Engineer: The target is a glycosyltransferase subfamily 4-like N-terminal domain-containing protein from a marine sediment metagenome.

Target sequence: MRISFTGTSHRDLTKRQWGELLAYLTKHREEINRIHHGDCINADTQFHALVEHLGMRHLVVLHPPRSSKKRAFCSAPISAAPAPYLKRNRKLATICDVLLAAPAQEREIQRSGTWATIRYARALGRPVKIFIP

Starting nanobody, numbered sequentially: QVQLQESGGGVVGPGGSLRLACAFSGRIDGISIEAWFRQTPGEERDFVAAIIEAFGIASYGDFVEGRFTITRDNAKNTVNLQMNFLKPEDTADYYCAAIQLEGAYSSKWYWGQGTQVTVSS

Analyst: All structures and binding outcomes here are computed, with nothing measured.

Engineer: The first trial swaps the binder's I to V at position 33 and I to L at 57. In CDR1, I33 touches target H53 and L54; in CDR2, I57 touches target W18. Does that improve or worsen binding?

Analyst: It greatly improves predicted binding, and both swaps enter the baseline. V33 keeps the same partners, L57 reaches target G19 and L22 as well as W18, and binder A50 picks up L22. Leucine branches farther from the backbone and may fit this nonpolar patch better, though neither swap is tested alone.

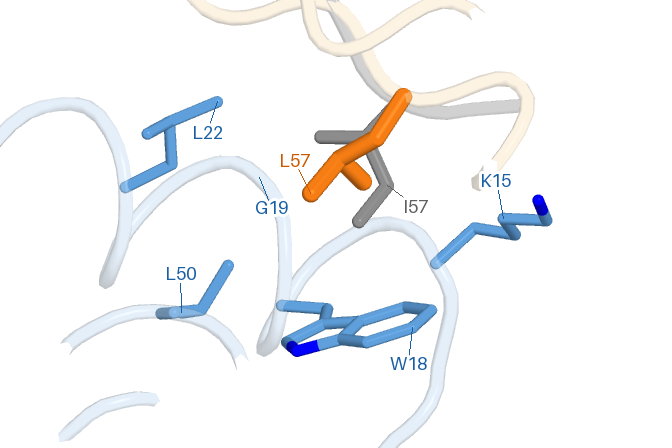
I to L at binder position 57 near target W18, G19 and L22, with the old side chain gray, the new one orange and target residues blue. Only one of the repeated predictions is pictured each time, with dashes for its possible hydrogen bonds; the discussion ignores those that don't recur across predictions.

Engineer: Would I to V at 52, L to A at 57 and A to V at 104 be a step backward? I52 contacts target L22 and H53, L57 covers that patch, and A104's backbone hydrogen-bonds to target R57.

Analyst: Yes, predicted binding worsens sharply, with no reliable docking. Shortening two CDR2 side chains may leave gaps around target L22, but the CDR3 swap could also contribute.

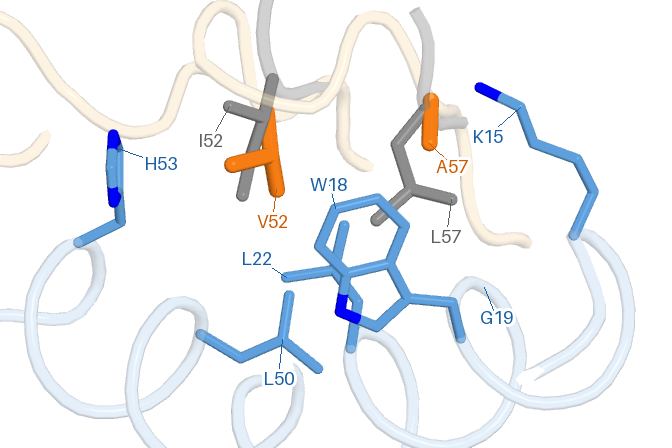
L to A at 57 and I to V at 52, with target W18, L22 and H53.

Engineer: In CDR3, I99 rests against target L54 and W109 against target R29. What's the outcome of I to L at 99 and W to D at 109?

Analyst: A large predicted reduction, leaving the binding mode uncertain. Aspartate could in principle pair with arginine, but it probably cannot replace the broad ring lying against that side chain.

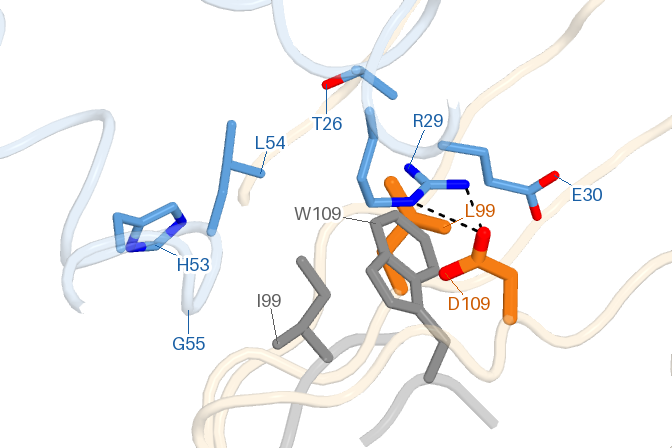
I to L at 99 and W to D at 109, with target T26, R29 and L54.

Engineer: Do I to W at 52 and G to Y at 56 make the association less stable? I52 sits against target L22 and H53, while G56 grazes target K15.

Analyst: Yes, much less stable in the prediction, which finds no convincing placement. Two large rings may overcrowd CDR2, and losing glycine could strain the loop.

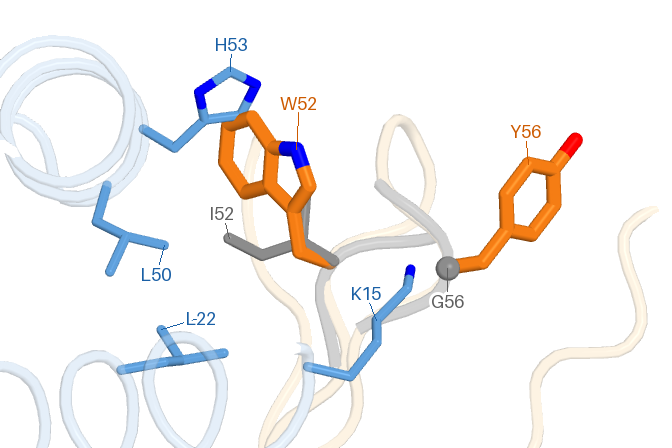
I to W at 52 and G to Y at 56, with target K15, L22 and H53.

Engineer: Which way does affinity move with F to L at 55 and S to P at 106? F55 contacts target W18, A49, L50 and H53; S106 has no consistent partner.

Analyst: Upward, by prediction, so both join the baseline. L55 retains only W18 and H53, while P106 meets target H58. Binder S107 gains a backbone hydrogen bond to target R29, and W109 reaches target T26. Binder F37, A50 and I99 lose contact with target T26, L22 and L54, respectively. Proline may steady CDR3, or leucine may let the binder settle differently.

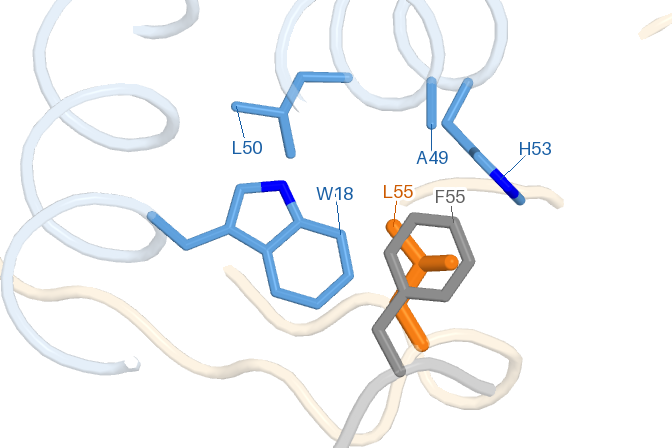
F to L at 55, with target W18, A49, L50 and H53.

Engineer: Take L to S at 55, G to A at 56 and Y to L at 105. L55 touches target W18 and H53, G56's backbone hydrogen-bonds to target K15, and Y105 lies against target G55, R57 and H58. Is binding better or worse?

Analyst: Far worse as modelled, without a dependable bound structure. Serine gives up nonpolar surface beside W18, and alanine may distort the backbone facing K15. The share due to position 105 is unclear.

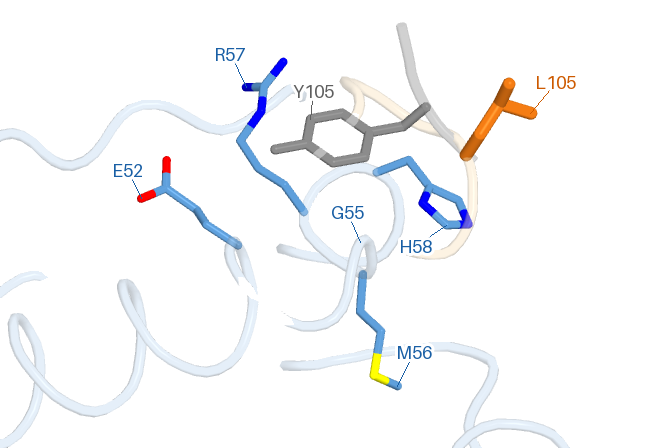
Y to L at 105, with target G55, R57 and H58.

Engineer: Would L to V at 57 and S to G at 107 set the binder back? L57 covers target W18, G19 and L22, and S107's backbone bonds to target R29.

Analyst: Yes, predicted binding falls a long way, and the docking is unresolved. Valine may be too short to span the patch. Glycine can still make a backbone bond, but might loosen CDR3.

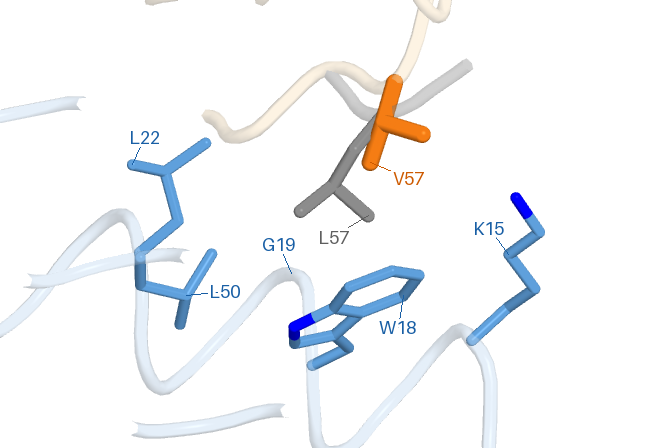
L to V at 57, with target W18, G19 and L22.

Engineer: What comes of Q to A at 100 and W to L at 109? Q100 has no lasting target contact, and W109 lies against target T26 and R29.

Analyst: A steep drop in predicted binding, with no trustworthy arrangement. Nonpolar character alone may be insufficient at 109, although Q100 could matter for loop shape.

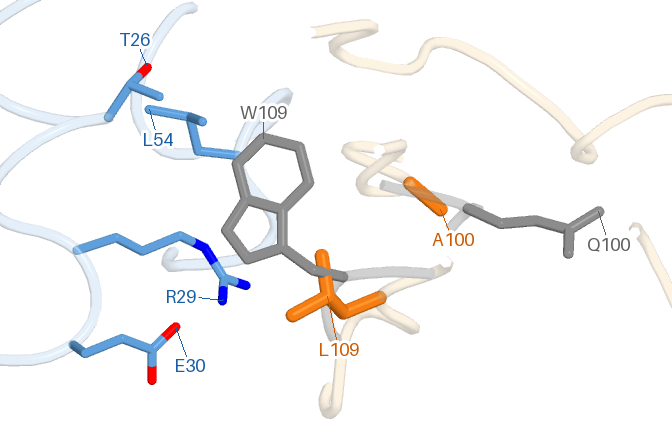
W to L at 109 and Q to A at 100, with target T26 and R29.

Engineer: Do V to T at 33, I to V at 52 and K to S at 108 destabilize the complex? V33 touches target H53 and L54, I52 touches L22 and H53, and K108 brushes target R29.

Analyst: No, computed stability is about the same, and the baseline stays. T33 hydrogen-bonds to the H53 backbone and keeps L54, V52 keeps both partners, and S108 still brushes R29. Binder A50, L55 and I99 gain target T26, A49 and L54, respectively. These conservative swaps seem to preserve the fit, so valine at 52 can be tolerated.

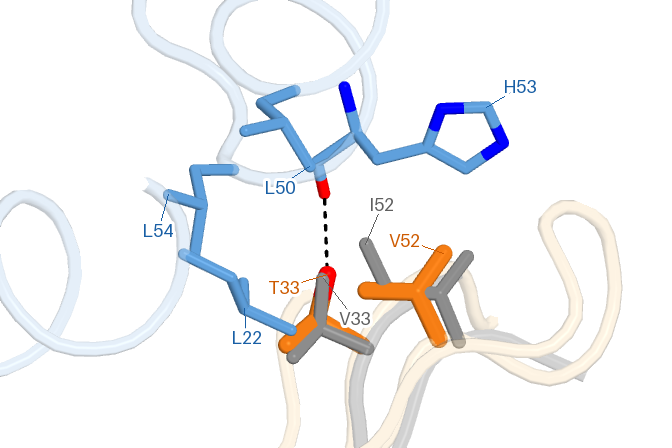
I to V at 52 and V to T at 33, with target L22, H53 and L54.

Engineer: Where does affinity go with I to F at 52, A to K at 54 and S to Y at 59? I52 contacts target L22 and H53, A54 skims H53, and S59 meets target G19, L22 and A23.

Analyst: Steeply downward in the prediction, with no settled binding mode. All three add bulk. Target G19 and A23 have little or no side chain, so the binder comes close to that helix and may lack room for tyrosine.

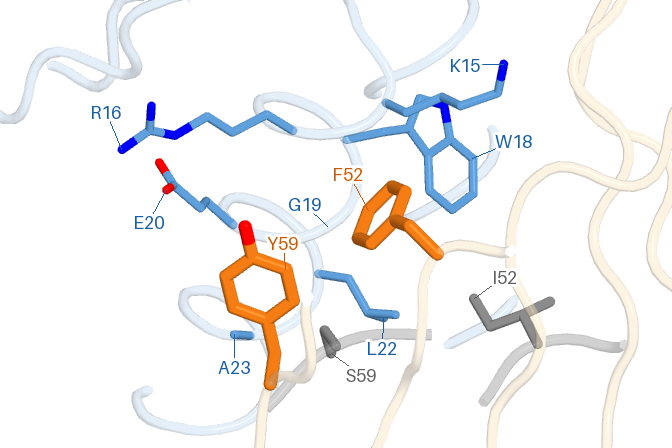
S to Y at 59 and I to F at 52, with target G19, L22 and A23.

Engineer: Does pairing S to G at 107 with W to L at 109 help or hurt? S107's backbone bonds to target R29, and W109 contacts T26 and R29.

Analyst: It hurts predicted binding badly, and the binder's placement is unclear. Both swaps have appeared in other large losses, but never alone. Together they may undermine CDR3's hold around R29.

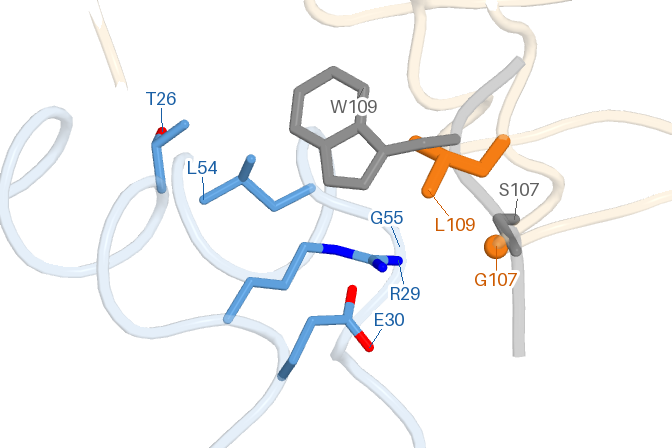
W to L at 109 and S to G at 107, with target T26 and R29.

Engineer: Would I to V at 52 with E to P at 53 be a step backward? I52 touches target L22 and H53; binder E53 has no regular partner.

Analyst: Yes, a big one as modelled, with no credible docking. Since V52 is tolerated in another combination, proline is the likelier cause. It restricts the backbone and could bend CDR2 out of shape.

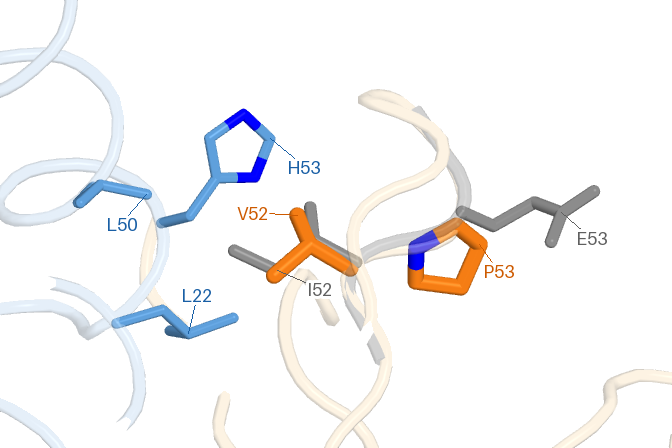
I to V at 52 and E to P at 53, with target L22, L50 and H53.

Engineer: What's the result of L to P at 55 and L to R at 57? Both leucines touch target W18, with L55 also on H53 and L57 on G19 and L22.

Analyst: A large predicted reduction, without a well-defined complex. Proline may reshape the loop, while arginine brings charge to a nonpolar patch near the positive target K15.

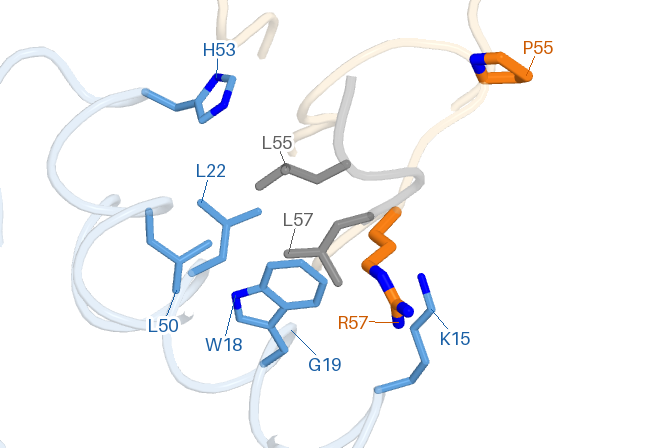
L to R at 57 and L to P at 55, with target K15, W18, L22 and H53.

Engineer: Do A to G at 50 and L to F at 55 weaken the association? A50 lightly contacts target L22 and T26, and L55 meets W18 and H53.

Analyst: Yes, the computed association is far weaker and its geometry uncertain. Earlier baselines dock with F55, so suspicion leans toward glycine loosening the base of CDR2. The contacts alone don't explain so large a loss.

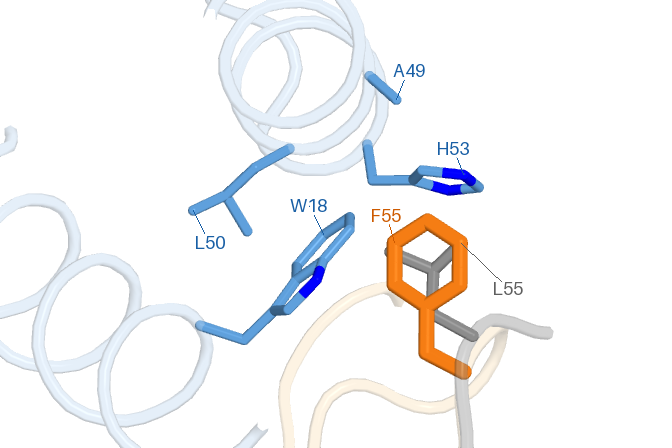
L to F at 55, with target W18, A49, L50 and H53.

Engineer: Which direction does affinity take with S to G at 59, I to V at 99 and Y to D at 105? S59 contacts target G19, L22 and A23, I99 now touches target R29, and Y105 meets target G55, R57 and H58.

Analyst: Upward, as predicted, and all three enter the baseline. G59 only grazes its former partners, V99 contacts target L54, and D105 has no stable partner, so the tyrosine contacts look dispensable. Binder D46 gains a salt bridge to target K27, and A50 regains L22. Smaller side chains may let the binder seat better, though no single swap can be credited.

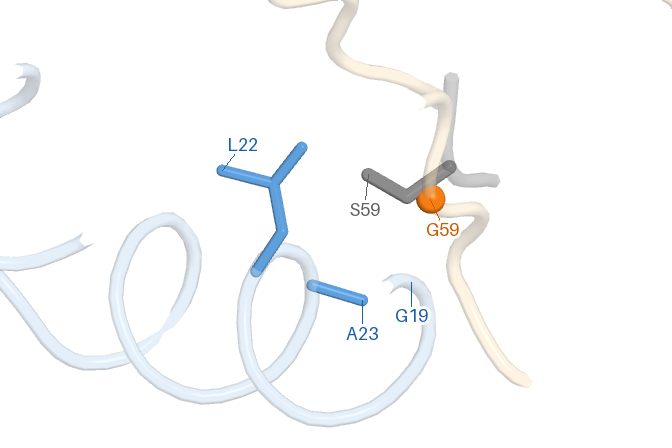
S to G at 59, with target G19, L22 and A23.

Engineer: Do S to G at 32 and G to I at 59 improve or worsen binding? S32 touches target H53 and hydrogen-bonds to its backbone; G59 skims G19, L22 and A23.

Analyst: They worsen predicted binding, so the baseline stays. G32 loses the hydrogen bond, while I59 contacts target W18 and L22. Binder A54 gains H53, and framework F47 trades target T26 and K27 for L22. The D46 salt bridge disappears, and binder D62 approaches the like-charged target E20. Isoleucine may push the framework out of position, compounding the lost bond.

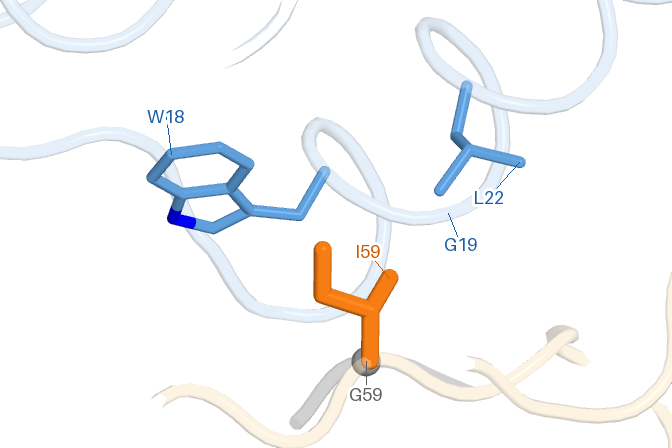
G to I at 59, with target W18, G19 and L22.

Engineer: Would S to H at 32, G to F at 56 and L to Y at 57 be a step backward? S32 and G56 hydrogen-bond to target H53 and K15, respectively, and L57 covers W18, G19 and L22.

Analyst: Yes, predicted binding worsens greatly, with no reliable fit. Three new rings probably crowd places where the binder already lies close to the target.

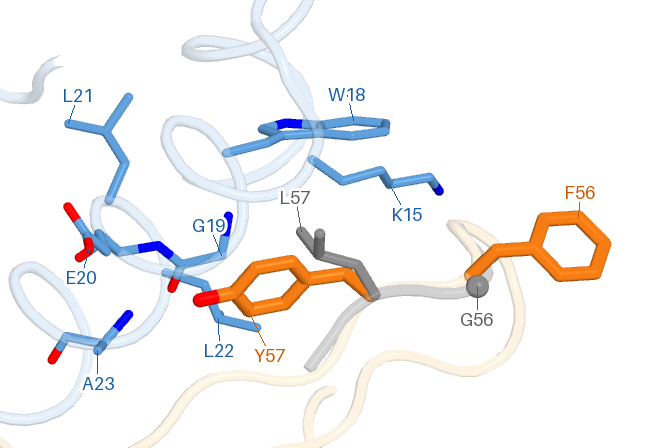
L to Y at 57 and G to F at 56, with target K15, W18, G19 and L22.

Engineer: Which design comes out best overall?

Analyst: The baseline carrying V33, L55, L57, G59, V99, D105 and P106. It is predicted to bind far better than the start, with a confidently modelled interface.

Final sequence: QVQLQESGGGVVGPGGSLRLACAFSGRIDGISVEAWFRQTPGEERDFVAAIIEALGLAGYGDFVEGRFTITRDNAKNTVNLQMNFLKPEDTADYYCAAVQLEGADPSKWYWGQGTQVTVSS

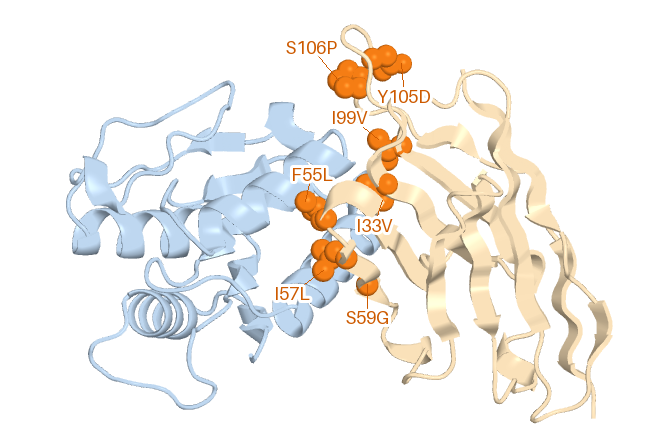
The whole final complex, with the target pale blue, the binder pale orange and side chains that differ from the start as orange spheres.

Engineer: What does this target want from a binder?

Analyst: The predictions favor medium-sized aliphatic side chains against target W18, L22, H53 and L54: leucine at binder 55 and 57, isoleucine or valine at 52, and valine at 33 and 99, with threonine tolerated at 33. They favor small residues at 50 and 59, near the target helix. Binder aromatics F37, F47, W109 and W111 cover the stretch from target A23 to R29, and every variant replacing W109 fares much worse.

Polar contacts complete the modelled interface: binder S32 bonds to the target H53 backbone, the L55 and G56 backbones bond to target K15, and D46 pairs with target K27.

The predictions argue against added bulk at 52, 56 or 59, shorter or charged residues at 57, proline at 53 or 55, and glycine at 32, 50 or 107. Because every trial combines swaps, these single-position preferences remain inferences.